Target, a dTTP/UTP pyrophosphatase from Desulfovibrionaceae: MEHTSLRNGTSSAPSRPLVQKRPLVLASSSPRRQDFLRDLGLDFRVLPALTEEARPLPGEAPDAYALRAARSKAENVRTRIAAGAEGFPGRAAAPLVLAADTIVVLDGDILGKPASGADALAMLERLAGRVHTVITACCLWPAEDRAPCAWFADAAHVRFAPWPRGLLEAYTATGDPLDKAGAYGIQGRGAFLADRIEGSWSTVVGLPVSRVVRALLDCGALSGPRA

Starting binder, a 125-residue nanobody (VHH): AVQLQASGGGFVQPGGSLRLSCAASGFRFGFPLTGWFRQAPGKEREFVSAIGQTQVETYYADSVKGRFTISRDNSKNTVYLQMNSLRAEDTATYYCAAASGGVGGYYDAENYKYWGQGTQVTVSS

In silico complex, binder last:
Amino acid sequence: MEHTSLRNGTSSAPSRPLVQKRPLVLASSSPRRQDFLRDLGLDFRVLPALTEEARPLPGEAPDAYALRAARSKAENVRTRIAAGAEGFPGRAAAPLVLAADTIVVLDGDILGKPASGADALAMLERLAGRVHTVITACCLWPAEDRAPCAWFADAAHVRFAPWPRGLLEAYTATGDPLDKAGAYGIQGRGAFLADRIEGSWSTVVGLPVSRVVRALLDCGALSGPRA
Amino acid sequence: AVQLQASGGGFVQPGGSLRLSCAASGFRFGFPLTGWFRQAPGKEREFVSAIGQTQVETYYADSVKGRFTISRDNSKNTVYLQMNSLRAEDTATYYCAAASGGVGGYYDAENYKYWGQGTQVTVSS
């Protein structure tokens, strides 16, 4: 803030297309989801769910599973906040909890996070040269409410080039696959893997940003500049 | 209140086609799973078809595979069942159903919380 006119020009502080109306809690340790919210200029606290990861039930449709998993994470965090845990002010505006779950679907199978480097490589070999689906489900839950205000899933279709095993092994050795559904991410070291995406790129990364922003506006957690 | 309204039934000759619709109202979200079941007189209700919210997966009973197609229009909150090459054994009351939460098998009627009124399909010469 060294130049007075540029500093004071921010007396009309940079237009913000999105005005935050209540505290936000991201129920996710994913750096990618945190980056999305940070890039939108939102203030939020990270508070991961303390439940074990849900597993698909026999015969459960993949998008139904992702929806259930996202909702379970949101409920866990919302319940802890409502009970006065986690250091939230009791009489301040209650936060809105955002949770998400990302899965990769191939041949009707759900490919979650790999259990090991070997599992990651096996997943990548199955995906190579084929089209698969990425589903990210989201759940938005005002901590004071007994039900969420938004709960939806978004899907994108991703095509991998037919990469040889040696290249996939080198990729798995980076460690990048281990915290990601389907053992890959399209940002950073895995950017070469997908040669086509149909749908939202942010869904593939882990958060359908356009739909999340719409949901936050509809729930009243964000507003346009005049509100 | 959640309501499902099934429509599009009627009389058709063998080999004909019908398109059923299931319009939903009163649910704040898109259903994770929506399905069709049918019941002929004197028979148990049986699974026909189901579709997930994202349409990534569609499911069909073996008896209808290749003849029936399920689809979804999320902007209208409506699920469709296109029934082609209809046979006499397809004669039944068709019910749409929806699951609102965690679901087990898509084929199991007990996993569906909301049920529409039936629409009659009669296949006869």
């Amino acid at each position: 803030m060294e130049h007075t006119s540029l500093r004071n020009g921010t007396s009309s502080a940079p237009s913000r297309p999105l005005v935050q109306k209540r505290p936000l809690v991201l129920a996710s340790s994913s750096p990618r989801r945190q980056d999305f919210l940070r890039d939108l200029g939102l203030d939020f606290r990270v508070l991961p769910a303390l439940t074990e990861e849900a597993r698909p039930l026999p015969g459960e449709a993949p998008d139904a599973y992702a929806l259930r998993a996202a909702r379970s994470k949101a409920e866990n965090v919302r319940t802890r906040i409502a009970a006065g845990a986690e250091g939230f002010p009791g009489r301040a505006a209650a936060p809105l909890v955002l949770a998400a779950d990302t899965i990769v679907v191939l041949d009707g199978d759900i490919l979650g996070k790999p259990a090991s480097g070997a599992d990651a490589l096996a997943m990548l070999e199955r995906l190579a040269g084929r089209v698969h689906t990425v589903i990210t489900a989201c759940c938005l839950w005002p901590a004071e409410d007994r039900a969420p205000c938004a709960w939806f899933a978004d899907a994108a279709h991703v095509r991998f080039a037919p990469w040889p095993r040696g290249l996939l092994e080198a990729y798995t050795a980076t460690g990048d696959p281990l915290d990601k559904a389907g053992a890959y991410g399209i940002q950073g070291r895995g950017a070469f893997l997908a040669d086509r995406i149909e749908g939202s790129w942010s869904t593939v990364v882990g958060l359908p940003v356009s739909r999340v922003v719409r949901a936050l506006l509809d729930c009243g957690a964000l507003s346009g500049p005049r509100a | 209140a959640v309501q499902l309204q099934a429509s599009g039934g009627g009389f058709v000759q063998p080999g004909g086609s019908l398109r059923l619709s299931c319009a939903a109202s009163g649910f704040r979200f898109g259903f994770p799973l929506t399905g069709w079941f049918r019941q002929a007189p004197g028979k148990e209700r049986e699974f026909v078809s189901a579709i997930g919210q994202t349409q990534v997966e569609t499911y069909y009973a073996d008896s209808v595979k290749g003849r029936f197609t399920i689809s979804r229009d999320n902007s209208k909150n409506t699920v469709y069942l296109q029934m082609n090459s209809l046979r006499a054994e397809d004669t039944a009351t068709y019910y749409c159903a929806a699951a609102s939460g965690g679901v087990g098998g898509y084929y199991d009627a007990e996993n569906y919380k909301y049920w529409g009124q039936g629409t009659q399909v009669t296949v006869s010469s």

The site on the target spans a loop from Leu57 to Ala61, a helix carrying Pro62, Asp63, Ala64 and Leu67, and neighboring strands. In the binder's CDR1, Phe29 and Pro32 rest against target Trp151. CDR2 hydrogen-bonds to target Asp63, and the CDR3 backbone pairs with that of target Pro58 and Gly59. Numbering is sequential along each chain and follows no antibody scheme.

Every structure and every effect on binding described here is computed rather than measured. Each candidate is made from, and compared with, the best design so far, called the incumbent.

Is the G104A candidate predicted to bind more strongly or more weakly? Far more weakly. Binder Gly104, in CDR3, only grazes the target loop from Leu57 to Glu60, yet with alanine the binder cannot be placed reliably. Such light contact does not explain the loss, though the loop may need a backbone shape or a close approach that only glycine allows.

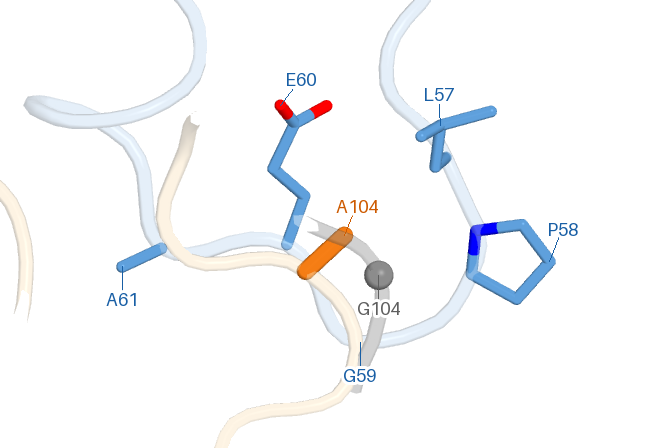
G104A is overlaid on the incumbent's pose near target Leu57 to Ala61, with the old side chain in gray, the new in orange and target residues in blue. The close-ups each come from a single predicted structure, whose polar contacts are dashed; the text follows the consensus of the predictions, so the two can differ.

Could P32A together with G104A weaken the interaction? Yes, the prediction is much weaker. Binder Pro32 nestles against target Ala64, Leu67 and Trp151, and the candidate has no dependable bound arrangement. Alanine offers less nonpolar surface and less rigidity than proline, but G104A is already damaging alone, so the cost of P32A is unknown.

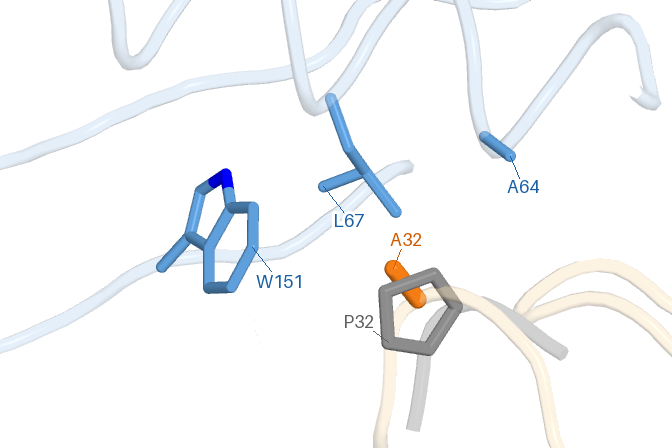
P32A is shown with target Ala64, Leu67 and Trp151.

True or false: G101Y would boost the binder's predicted affinity. False; it drops sharply. Gly101 in CDR3 just brushes target Trp151. Although a tyrosine could in principle stack on that ring, no convincing complex emerges. There may be too little room, or CDR3 may depend on glycine's flexibility here.

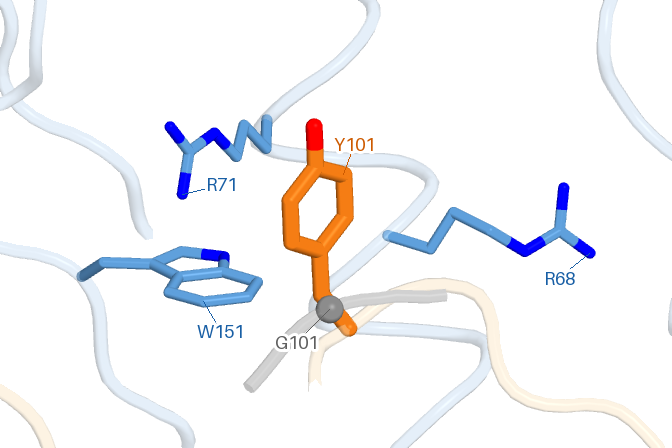
G101Y is shown with target Arg68, Arg71 and Trp151.

Which word fits the modelled binding after V56A and S100V, stronger or weaker? Weaker, by a wide margin. Binder Val56 in CDR2 leans on target Thr133, while Ser100 in CDR3 scarcely reaches target Arg71 and Trp151. With both mutated, the binder's position becomes uncertain. Lost packing at 56 or an awkward branched side chain at 100 could be responsible.

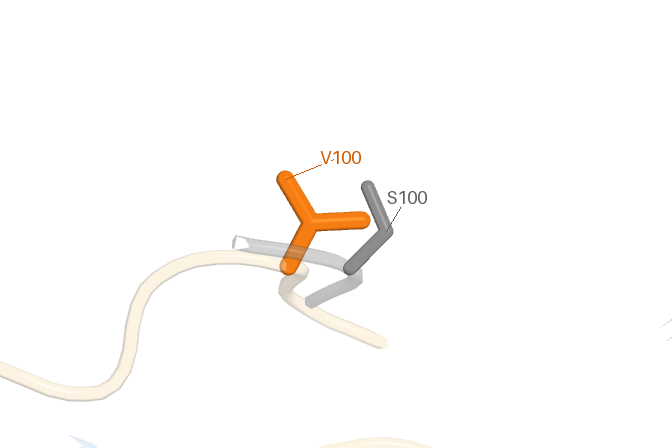
S100V is overlaid on the incumbent's pose, with no target residue near enough to draw.

Could T54D loosen the binder's hold? Yes, it is expected to do so severely. Thr54 in CDR2 hydrogen-bonds to target Asp63 through both backbone and side chain, and fits against Asp63, Ala153 and Ala155. The candidate finds no clear way to sit, plausibly because a hydroxyl that can donate a hydrogen bond to Asp63 gives way to a negative charge that repels it.

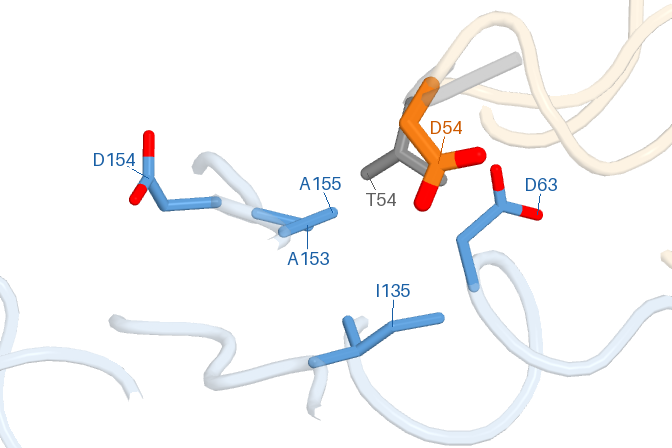
T54D is overlaid on the incumbent's pose beside target Asp63, Ile135, Ala153 and Ala155.

True or false: G105K would raise the computed affinity. False; it falls a long way. Binder Gly105 makes a backbone-to-backbone hydrogen bond with target Pro58, and with lysine there is no trustworthy complex to inspect. Lysine has the same backbone groups, so the trouble may lie in its bulk or its narrower range of backbone angles.

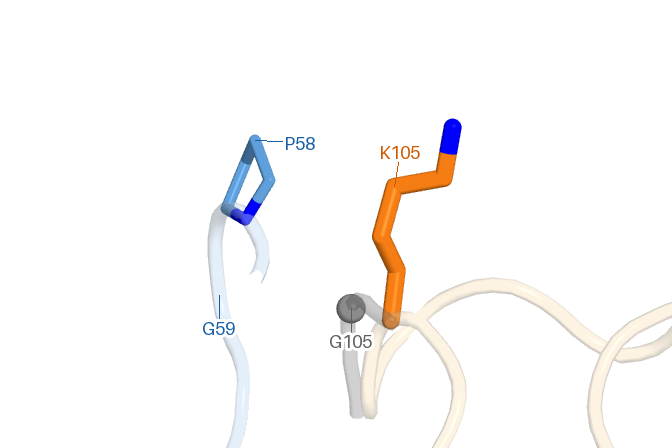
G105K is overlaid on the incumbent's pose beside target Pro58 and Gly59.

Do F27I and T54K make predicted binding stronger or weaker? Much weaker. Phe27 in CDR1 has only glancing contact with target Trp151, whereas binder Thr54 holds target Asp63. The candidate's placement is unresolved. Lysine's charge complements aspartate, but its long chain may not fit where threonine does, and F27I could share the blame.

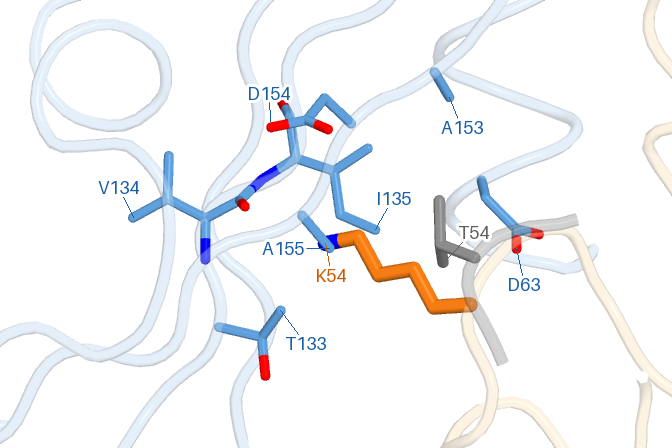
T54K is overlaid on the incumbent's pose among target Asp63, Thr133, Ile135, Ala153 and Ala155.

Might S100N with G105Y weaken the interaction? Yes, greatly, according to the prediction. Binder Ser100 lies at the fringe of target Arg71 and Trp151, and binder Gly105 bonds to the backbone of target Pro58. The new contacts cannot be assigned with confidence. Together with G105K, this suggests that position 105 favors glycine, although S100N may contribute.

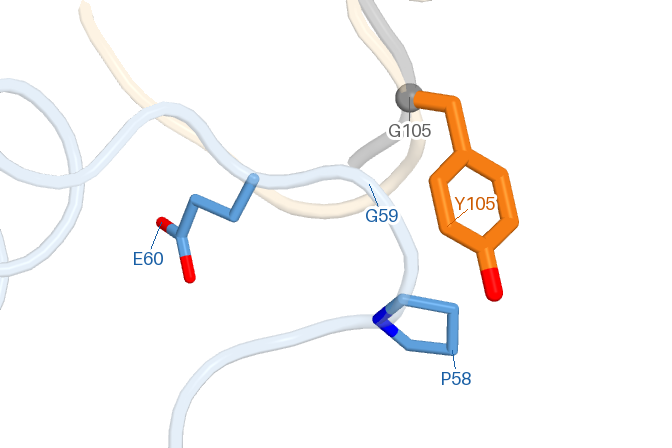
G105Y is overlaid on the incumbent's pose beside target Pro58, Gly59 and Glu60.

True or false: Q53Y with Q55G would improve the modelled affinity. True, it goes up, and this candidate becomes the incumbent, carrying both CDR2 mutations forward. Like the glutamine before it, binder Tyr53 makes a backbone hydrogen bond to target Asp63 and lies against Leu67. It gives up a hydrogen bond to the backbone of target Ala153, and instead packs against Phe152 and Ala153.

An aromatic ring probably covers this nonpolar patch better than a flexible amide. Binder position 55 hardly meets target Asp63 before or after, but glycine could help the loop turn, so the gain belongs to the pair.

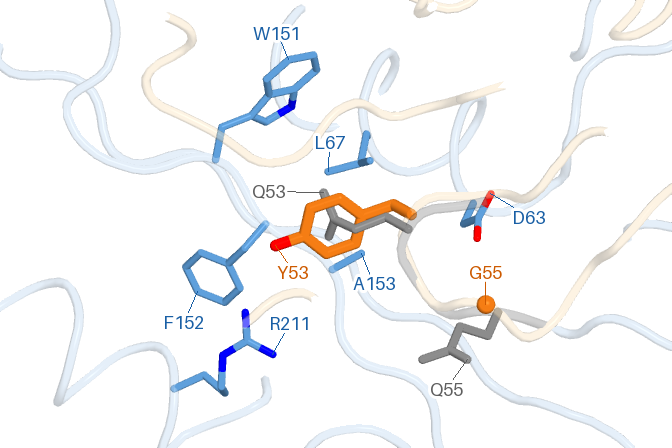
Q53Y and Q55G are shown with target Asp63, Leu67, Trp151, Phe152 and Ala153.

Stronger or weaker: what binding is expected from T54N with V103T? Far weaker. Binder Thr54 still bonds to target Asp63 and sits against Ala153 and Ala155, while Val103 in CDR3 skims target Leu57 and Glu60. The candidate yields no reliable binding geometry. Asparagine can donate hydrogen bonds but differs from threonine in reach and shape, which may matter here; the effect of V103T is not separated.

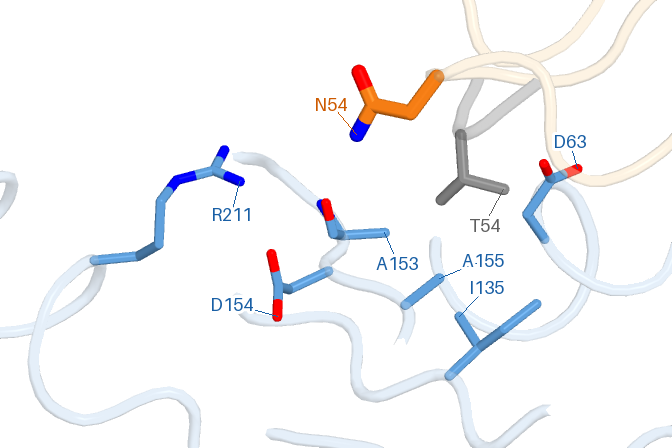
T54N is overlaid on the incumbent's pose near target Asp63, Ile135, Ala153 and Ala155.

Could L33A and Y53M weaken the interaction? Yes, the computed loss is large. Leu33 in CDR1 barely reaches target Ala61, and binder Tyr53 covers target Leu67, Phe152 and Ala153. Where the mutated binder would sit is unclear. Methionine is nonpolar but lacks a flat, rigid face, and trimming Leu33 might unsettle the binder's own loops. Either could account for the result.

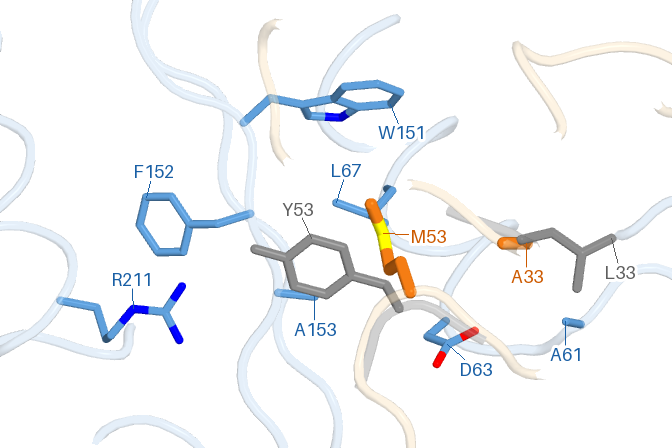
Y53M and L33A are overlaid on the incumbent's pose with target Ala61, Asp63, Leu67, Phe152 and Ala153.

True or false: G52Y with G55E would increase predicted affinity. False; it declines steeply. Both CDR2 glycines lie just within reach of target Asp63, and replacing them leaves no well-defined complex. A ring at 52 may crowd the loop, while glutamate at 55 would bring a like charge toward that aspartate.

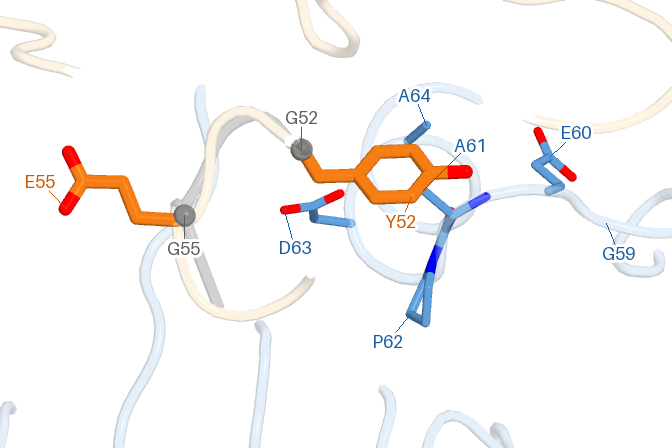
G52Y and G55E are overlaid on the incumbent's pose along target Gly59 to Ala64.

With P32L and Y106W, is modelled binding stronger or weaker? Very much weaker. Binder Pro32 fits against target Ala64, Leu67 and Trp151, whereas Tyr106 in CDR3 only brushes target Gly59 in this incumbent. No credible placement is found for the candidate. Both candidates lacking Pro32 fare badly, which is consistent with a need for its compact ring, but each carries a second mutation.

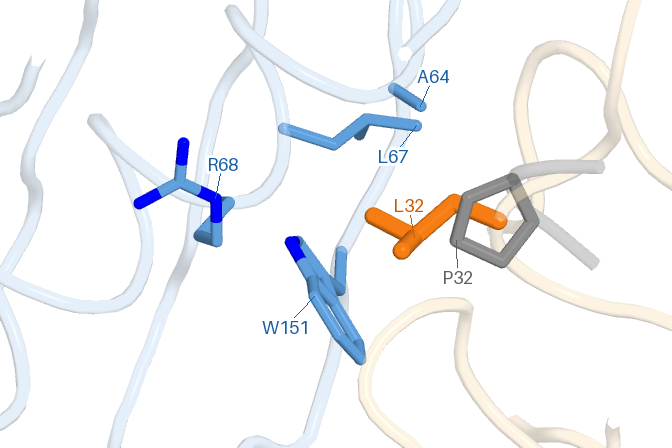
P32L is shown with target Ala64, Leu67, Arg68 and Trp151.

Could E57F weaken the interaction? Unlikely; it is predicted to strengthen it greatly, and E57F joins Q53Y and Q55G in the new incumbent. Glu57 in CDR2 packs only against target Pro62. Phe57 keeps that contact and extends to target Asp63, Val105 and Ile135. Elsewhere, binder Val56 shifts from target Thr133 to His157, and binder Tyr106 settles against target Gly59.

The ring appears to cover nonpolar surface that glutamate leaves unused. Removing a negative charge near target Asp63 may help as well.

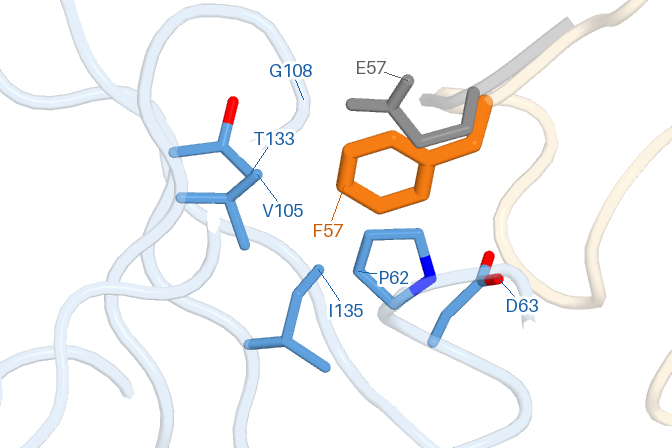
E57F is shown with target Pro62, Asp63, Val105, Thr133 and Ile135.

True or false: S100D would boost the expected affinity. False; it stays about level, and the incumbent is retained. Like serine, binder Asp100 makes only marginal contact with target Arg71 and Trp151, so the opposite charges produce no steady salt bridge. Serine is evidently not essential here. The earlier losses involving S100V and S100N may reflect those particular side chains or their companion mutations.

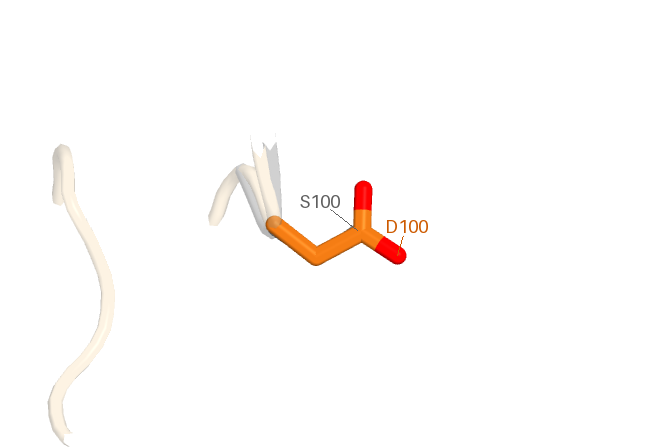
S100D is shown with no target residue close enough to draw.

Do R28N and V103L leave predicted binding stronger or weaker? Neither; it is about equal, and neither mutation is kept. Arg28 in CDR1 hydrogen-bonds to the backbone of target Pro148, while Asn28 has no lasting contact. Binder Val103 grazes target Leu57 and Glu60, and Leu103 grazes only Leu57. The arginine's bond seems to add little, unless the two mutations offset each other.

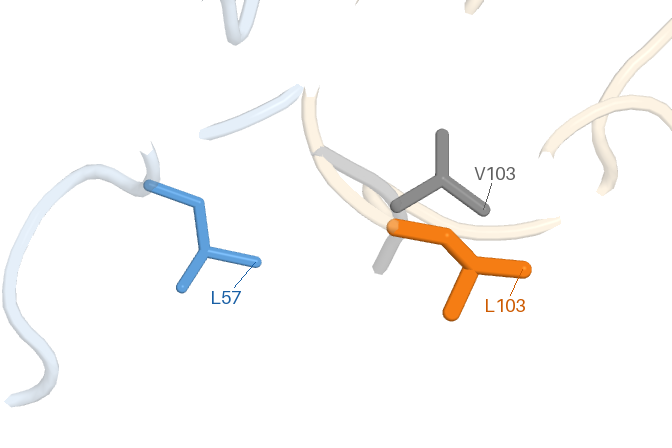
V103L is shown beside target Leu57.

Could T54A weaken the interaction? Yes, modelled binding is weaker, so the incumbent stands. Binder Ala54 retains the backbone hydrogen bond to target Asp63 and still packs against it, but loses the side-chain hydrogen bond and the contacts with target Ala153 and Ala155. The loss is milder than with aspartate in the starting design, perhaps because alanine removes useful contacts without adding repulsion.

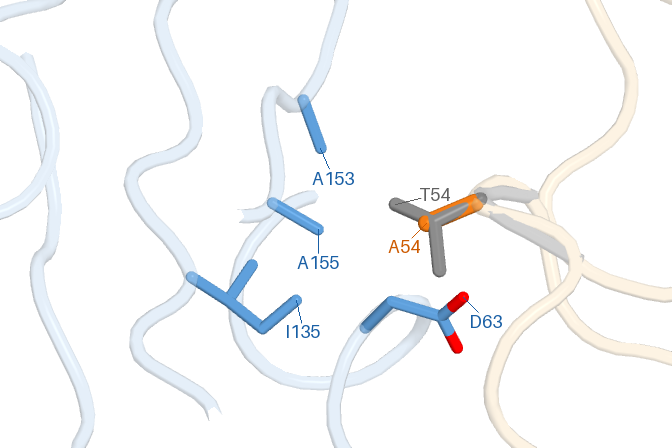
T54A is shown with target Asp63, Ile135, Ala153 and Ala155.

The best design of the series carries Q53Y, Q55G and E57F, and is predicted to bind far better than the start: AVQLQASGGGFVQPGGSLRLSCAASGFRFGFPLTGWFRQAPGKEREFVSAIGYTGVFTYYADSVKGRFTISRDNSKNTVYLQMNSLRAEDTATYYCAAASGGVGGYYDAENYKYWGQGTQVTVSS

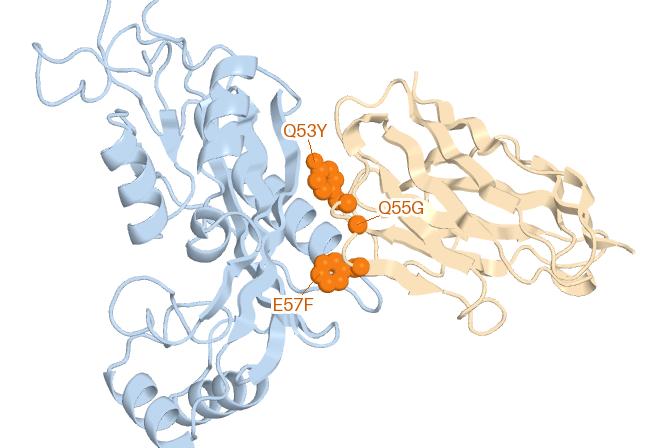
The whole final complex is shown with the target in pale blue, the binder in pale orange and the side chains that differ from the start as orange spheres.

For this target, the predictions favor a CDR2 that hydrogen-bonds to Asp63 and covers the nonpolar surface around it. On the binder, that means threonine at 54, with its hydroxyl and compact shape, and phenylalanine at 57, facing target Pro62, Val105 and Ile135. Tyrosine at 53, facing target Leu67, Phe152 and Ala153, is favored in combination with glycine at 55. Binder Phe29 and Pro32 supply nonpolar packing around target Trp151, and the backbones of binder Gly105 and Tyr106 hold target Pro58 and Gly59.

The predictions argue against a negative charge at binder position 54 or 57, against trimming Thr54, and against enlarging the CDR3 glycines at 101, 104 and 105. Replacing Pro32 or Gly52 also looks risky, though that evidence comes only from paired mutations. Binder positions 28, 100 and 103 tolerate some substitutions, but none tried there brings a predicted gain.